Biochemist: Which surface does our minibinder cover? The target is a TlpA family protein disulfide reductase from Chitinophagales.

Target: MRKSLLIFLGTLLSTSVLSQELNIVSYQELEKIISASPGKPRLINLWATWCKPCVEEMPYFLTAQERYKDKVEFIFVSLDFMSQTPKVKEMIKKLSMQGTLVQLNEPGGDWINKLDKNWSGAIPYTVLYLPNGEIKEHYDAFSSLEDLITFIDTHFSK

Starting binder: DEEIRAILEKYGFPYDVVVQYLLSYPDIDPEEFLKEQFKDELSEEEKEEIEEFIEEIRKARAAQ

Predicted complex (target, then binder):
């Protein structure tokens, strides 16, 4: 009689059908995510809910993501504080963001130079990892969908 | 500055990202921005350091 487990089976609705999953990652875990599909271009976007130009350009990425479905992996990395995770989730829903969605939890700032020695830390920041090992950076926001598509197409053709 | 960097990075908010954002967008009130991000999580000592940082940002903006 010490282990009376009350198992309540309620109606099961999988939340995976209704929402995109946000994973909290260290910088080392982010590096593993970037490296997971080396035969594919991986486009990494660093953003935050408080970054107005990041949010304003996000529709360009969502349109580009449909254009390059199955050909380019899109990875969105939130730099929001851990206390703001609920706000990140709400913004993901509001913007209908899809793909690989992570929030960076990395104590210290050493990862900034590890990611890109020439980066000031300013967001938005986009980087494209190519299958041939080349890395292409875009500093600041994209001015248009066309600029984002040109950035991807110019480097995608090897 | 080393004290401010340590506080920001303790909470996972990189110093360089914060500085670049606040300097690039002078219409953003640094006090309102930082208080929204930290809410009530800072100690009284950490609040004093953040207030000094806010004044340094305002000073840097005035010199631009």
């Amino acid at each position: 009689m010490r282990k009376s487990l009350l198992i309540f089976l309620g109606t099961l609705l999988s939340t995976s059908v209704l929402s995109q999953e946000l994973n909290i990652v260290s910088y080392q875990e982010l590096e593993k995510i970037i490296s997971a599909s080396p035969g594919k271009p991986r486009l990494i976007n660093l953003w935050a809910t408080w970054c107005k130009p990041c949010v304003e350009e996000m529709p360009y990425f969502l349109t580009a993501q449909e254009r390059y479905k199955d050909k380019v992996e899109f990875i969105f990395v939130s730099l929001d504080f851990m206390s703001q995770t609920p706000k990140v989730k709400e913004m993901i829903k509001k913007l209908s963001m899809q793909g690989t969605l992570v929030q960076l939890n990395e104590p210290g700032g050493d990862w900034i130079n590890k990611l890109d020695k020439n980066w000031s830390g300013a967001i938005p920041y986009t980087v494209l990892y190519l299958p041939n090992g080349e890395i292409k950076e875009h500093y600041d926001a994209f001015s248009s969908l066309e600029d984002l598509i040109t950035f991807i197409d110019t480097h995608f053709s090897k | 500055d080393e004290e401010i960097r340590a506080i920001l990075e303790k909470y996972g908010f990189p110093y360089d990202v914060v500085v670049q954002y606040l300097l690039s967008y002078p219409d953003i009130d640094p006090e309102e921005f930082l208080k929204e991000q930290f809410k009530d999580e800072l100690s009284e000592e950490e609040k004093e350091e953040i207030e000094e940082f806010i004044e340094e940002i305002r000073k840097a903006r005035a010199a631009q």

Structural biologist: It covers mostly loops, around target W50, F81 and S120 to I123. Residues we mention from 50 upward are the target's, and all mutations are in the binder. None of these binders has been made or assayed, so structures and outcomes alike are predictions.

Biochemist: What do Q20N and F33V do together?

Structural biologist: Predicted affinity rises, making this the current lead. In helix 2, the shorter N20 still touches target S120 and A122 and adds a hydrogen bond to the S120 backbone. In helix 3, V33 meets W50 with less bulk. Binder Y21 also switches its hydrogen bond from the backbone of W50 to that of K52.

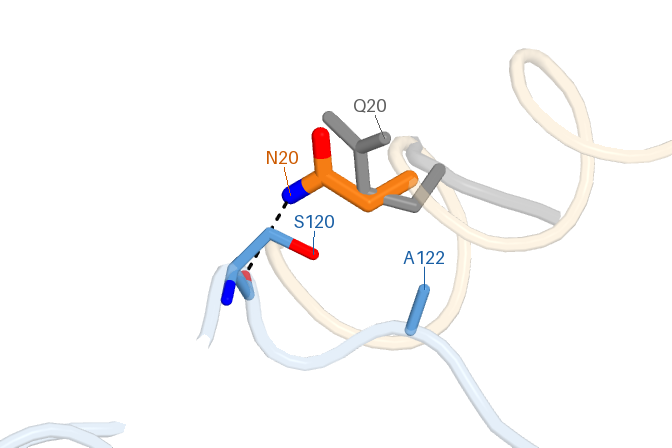
Q20N beside target S120 and A122, with the old side chain gray, the new one orange and target residues blue. Each close-up shows one of several predicted models, with close polar atoms joined by dashes; a bond that most other predictions lack is treated as absent in the text.

Biochemist: And Y21L with E41M?

Structural biologist: That variant comes out far behind in the prediction, with no reliable pose. Y21 lies against target W50, C51, P53 and I123, whereas loop residue E41 only grazes the target. Losing the ring and its hydrogen bond is the likelier cause.

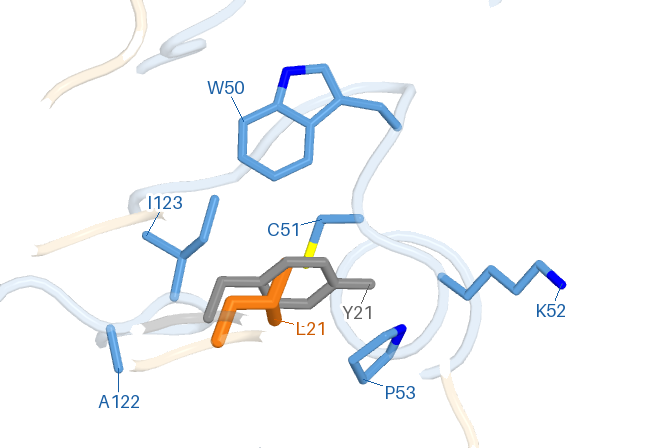
Y21L among target W50, C51, K52, P53 and I123.

Biochemist: What about S24K alone?

Structural biologist: It is computed to be favorable and is kept. Serine in helix 2 hardly reaches target A122, while the long, positive lysine forms a salt bridge with D140 and a hydrogen bond to the Y139 backbone.

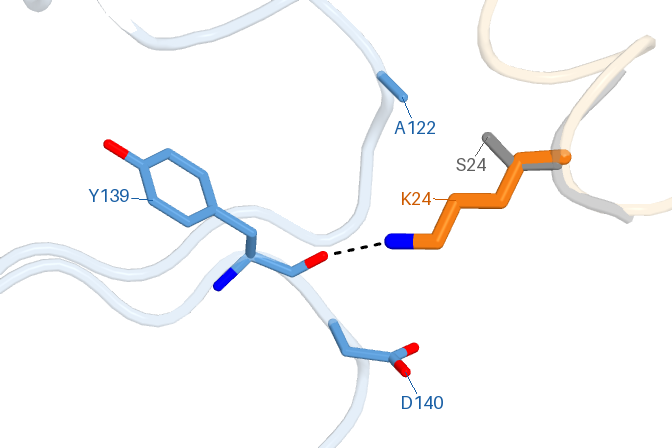
S24K with target A122, Y139 and D140.

Biochemist: Suppose V33F restores the phenylalanine?

Structural biologist: Predicted affinity falls sharply. Either side chain touches target W50, but now binder V17 loses I123, and Y21 loses both P53 and I123. The larger ring may unseat helix 2.

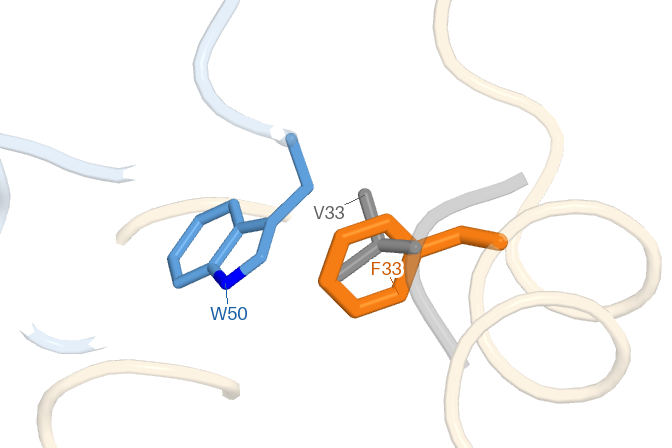
V33F beside target W50.

Biochemist: How do Y11F and I28E fare?

Structural biologist: They come out behind in the prediction. Position 11 in helix 1 still touches target F81, and loop position 28 still touches K52, without forming a salt bridge. The contacts don't explain the decline.

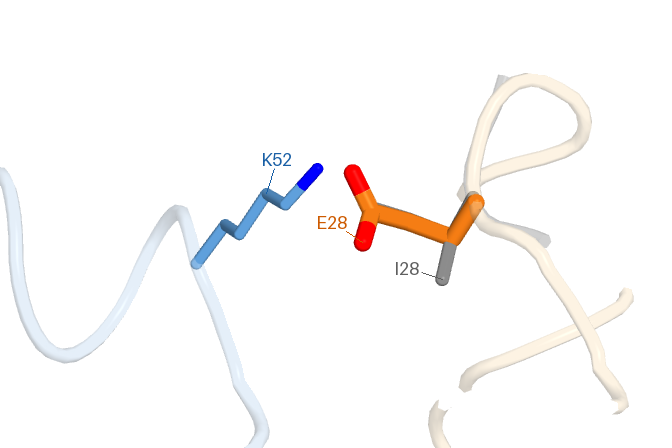
I28E beside target K52.

Biochemist: What happens with P14N and N20S?

Structural biologist: The pair comes out ahead in the prediction and joins the current lead. Loop position 14 leaves target W111 for F81 and hydrogen-bonds to the G108 backbone, which proline's side chain cannot do. The small S20 keeps the S120 bond and adds contact with G121. The backbones of binder K10 and G12 gain bonds to S83 and F81, although K24 loses its salt bridge. Removing proline may let the loop settle, but neither mutation is isolated.

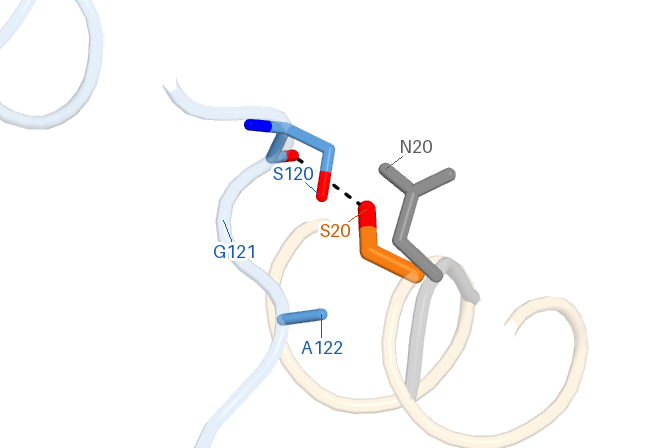
N20S with target S120, G121 and A122.

Biochemist: And N14S with V17I?

Structural biologist: Together they are computed to be unfavorable. S14 loses the G108 bond and most contact with F81. In helix 2, I17 retains valine's partners, target W50, L79, W111 and I123, and adds I112, W119 and G121. That extra contact may be crowding, or may simply not repay the loop's loss.

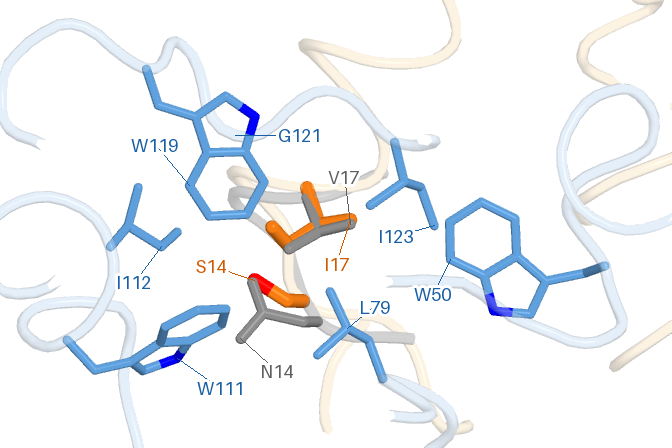
V17I and N14S, with target W50, L79, W111, I112 and I123.

Biochemist: What of E9I with Y21E?

Structural biologist: Predicted affinity falls steeply, and no dependable pose emerges. In the current lead, E9 in helix 1 rests on target F81. Glutamate at 21 would put a charge where the ring covers a largely nonpolar patch, a plausible cause, though E9I may contribute.

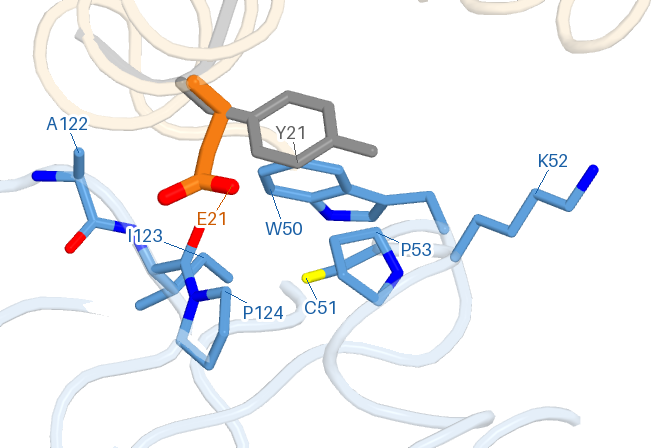
Y21E laid onto the earlier design's pose, near target W50, C51, P53 and I123.

Biochemist: How about Y11N and F13Y?

Structural biologist: The prediction puts them behind. N11 gives up tyrosine's faint contact with target S83 and Q84, while loop residue Y13 stays on W50. Binder K10 loses its backbone bond to S83, suggesting a disturbed loop.

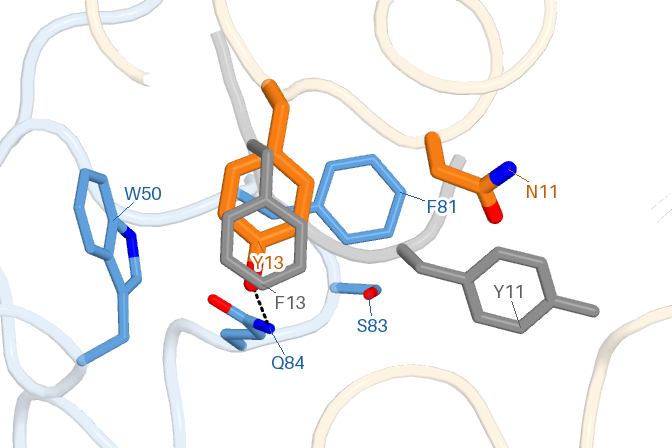
F13Y and Y11N with target W50, F81, S83 and Q84.

Biochemist: And F13N by itself?

Structural biologist: Predicted affinity falls. Asparagine touches target F81 instead of W50, and the backbone bonds from binder K10 and G12 disappear. The phenyl ring probably holds this loop in place by leaning on the tryptophan.

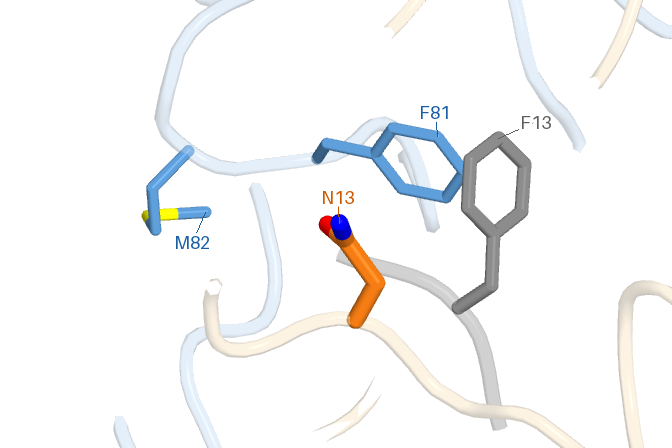
F13N near target F81 and M82, with the old binder laid onto the new pose.

Biochemist: What do N14R and Y25N give?

Structural biologist: Predicted affinity is essentially unchanged, so the current lead stays. R14 trades the G108 bond for bonds to the backbones of L79, L104 and E106. Loop residue N25 loses tyrosine's contact with P124 and its hydrogen bond to D140. Gain and loss may cancel.

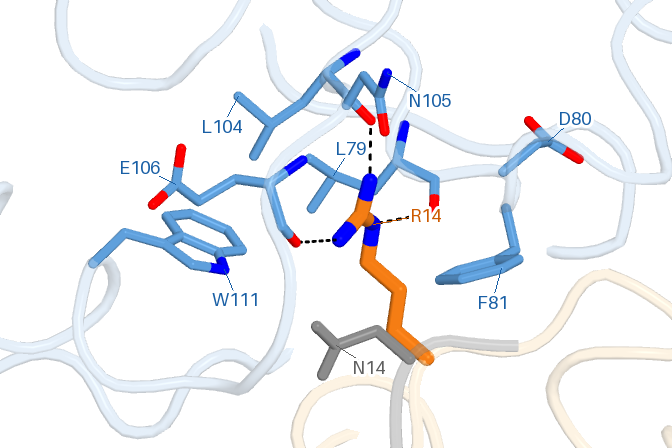
N14R with target L79, F81, L104 and E106.

Biochemist: And G12N with Q37Y?

Structural biologist: These loop mutations are computed to be strongly unfavorable. Where Q37 only skims the target, Y37 lies against W50, F81 and Q84 and bonds to D80. However, position 12 swaps its backbone bond with F81 for a bond to N105, and K10 loses S83. Glycine may allow a backbone shape that this loop needs, or the tyrosine may intrude.

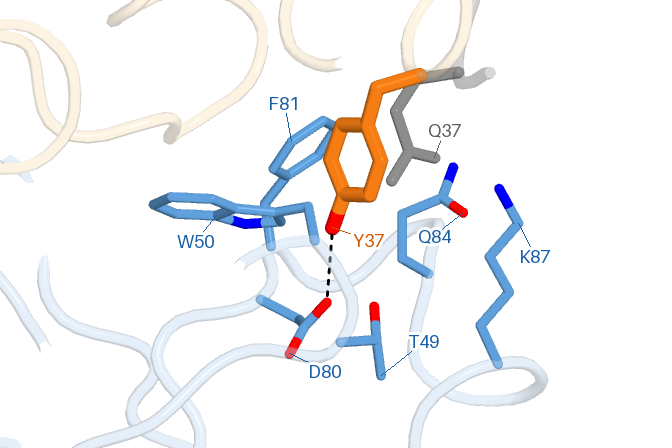
Q37Y with target W50, D80, F81 and Q84.

Biochemist: How do Y25S and I28V compare?

Structural biologist: They land far behind in the prediction. Neither smaller residue holds a steady contact, and binder Y21 loses I123. Since I28 only brushes target P53, losing tyrosine's hold on P124 and D140 probably matters more.

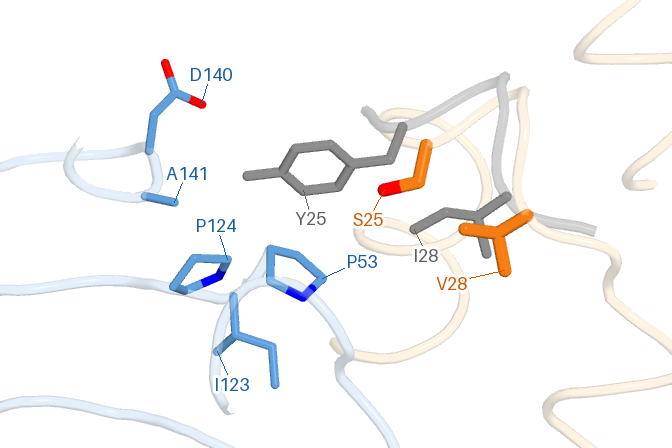
Y25S and I28V with target P53, P124 and D140.

Biochemist: What about D16F with E49V?

Structural biologist: Predicted affinity rises, and both are carried forward. In helix 2, D16 touches only target G109, while F16 covers G108 too. Glycines leave their backbone exposed, which may suit a flat ring. Binder G12 also gains a backbone bond to S83. Binder position 49, in helix 4, has no lasting target contact either way, though it could act indirectly.

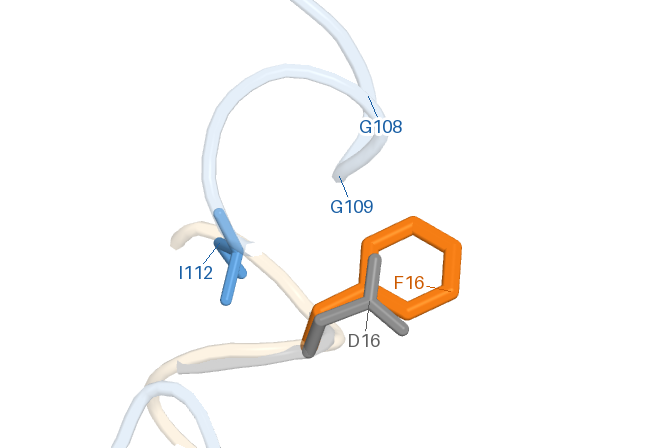
D16F with target G108, G109 and I112.

Biochemist: And E9D with V17L?

Structural biologist: There is a large fall in predicted affinity. The shorter D9 scarcely reaches target F81. L17 keeps L79 but exchanges W50, W111 and I123 for I112 and G121, and both bonds from the binder backbone to S83 vanish. Leucine's shape may fit poorly, though either mutation could be responsible.

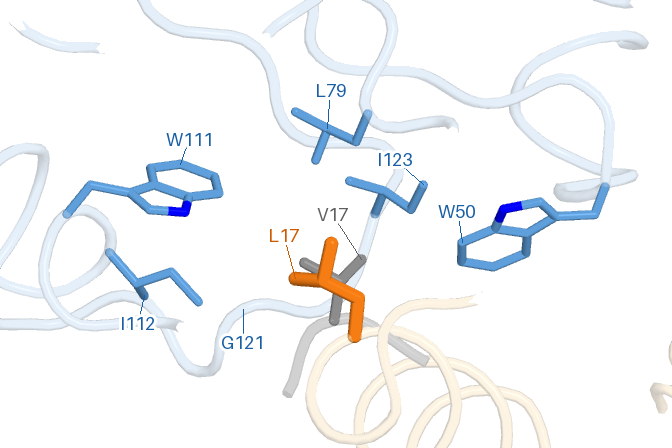
V17L among target W50, L79, W111, I112 and I123.

Biochemist: Where do F13L and S20R land?

Structural biologist: Behind the current lead in the prediction. L13 still touches target W50, and R20 still lies along S120 to A122, but without the S120 backbone bond. Arginine may be too long to bond as serine and asparagine do.

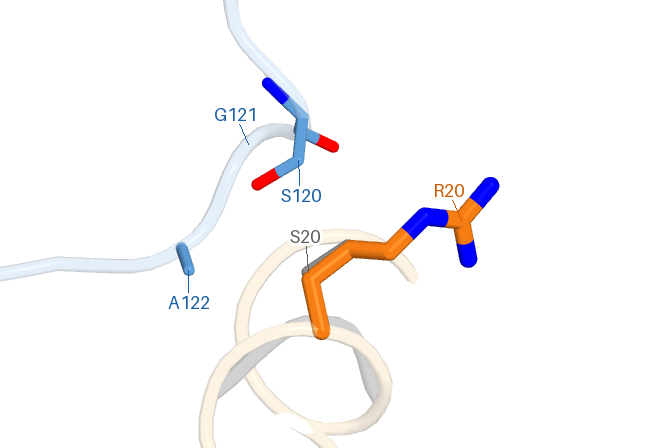
S20R with target S120, G121 and A122.

Biochemist: What if V17I and V33F are combined?

Structural biologist: The combination is computed to be unfavorable. I17 again reaches more residues, and F33 presses on target W50, which V33 now only grazes. Yet binder Y21 loses its bond to K52, and Q37 its bond to K87. Added bulk seems to displace neighbors.

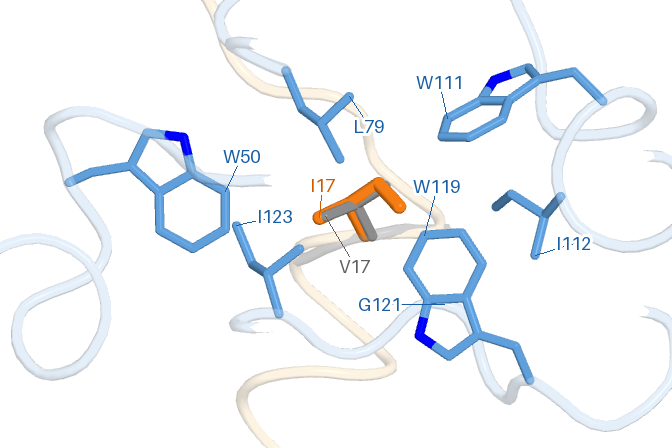
V17I among target W50, L79, W111, W119 and I123.

Biochemist: And N14D?

Structural biologist: Predicted affinity falls. Aspartate keeps contact with target F81 but loses the G108 backbone bond. It matches asparagine in size but is charged and lacks the amide hydrogens, suggesting that this position wants a hydrogen-bond donor.

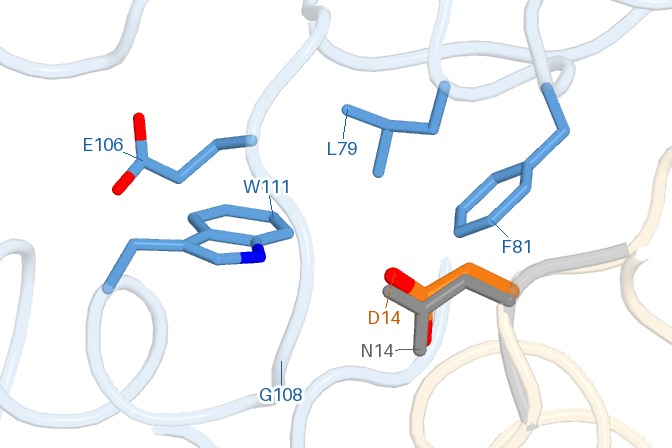
N14D with target F81, E106 and G108.

Biochemist: Which design is best overall?

Structural biologist: The one carrying P14N, D16F, Q20S, S24K, F33V and E49V, which comes out far ahead of the start in the prediction, with a confidently modelled interface.

Final binder: DEEIRAILEKYGFNYFVVVSYLLKYPDIDPEEVLKEQFKDELSEEEKEVIEEFIEEIRKARAAQ

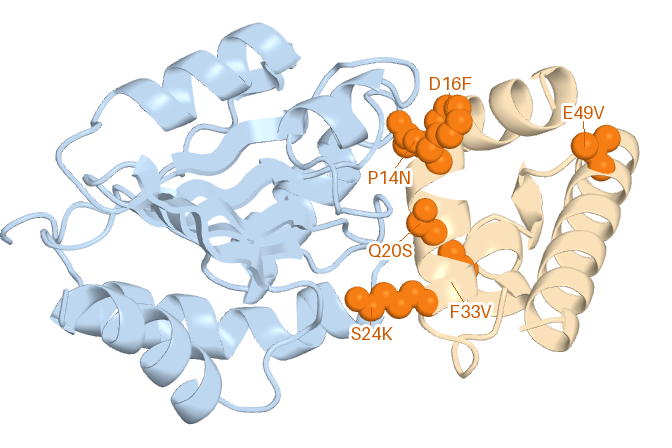
The final complex, with the target pale blue, the binder pale orange and side chains that differ from the start as orange spheres.

Biochemist: So what does this target want from a binder?

Structural biologist: The predictions favor a closely fitted nonpolar center, with binder F13, V17 and Y21 around target W50. Around it they favor glycine at 12, a hydrogen-bond donor at 14, a short polar residue at 20 and lysine at 24, all bonding to target backbone. Tyrosine at 25 suits P124 and D140, and a ring at 16 appears to suit G108 and G109.

They disfavor extra bulk at 17 or 33, aspartate at 14, and giving up the rings at 13, 21 or 25. Many of these preferences rest on paired mutations and remain inferences, but they suggest avoiding any added contact that dislodges Y21 or the loop's backbone bonds.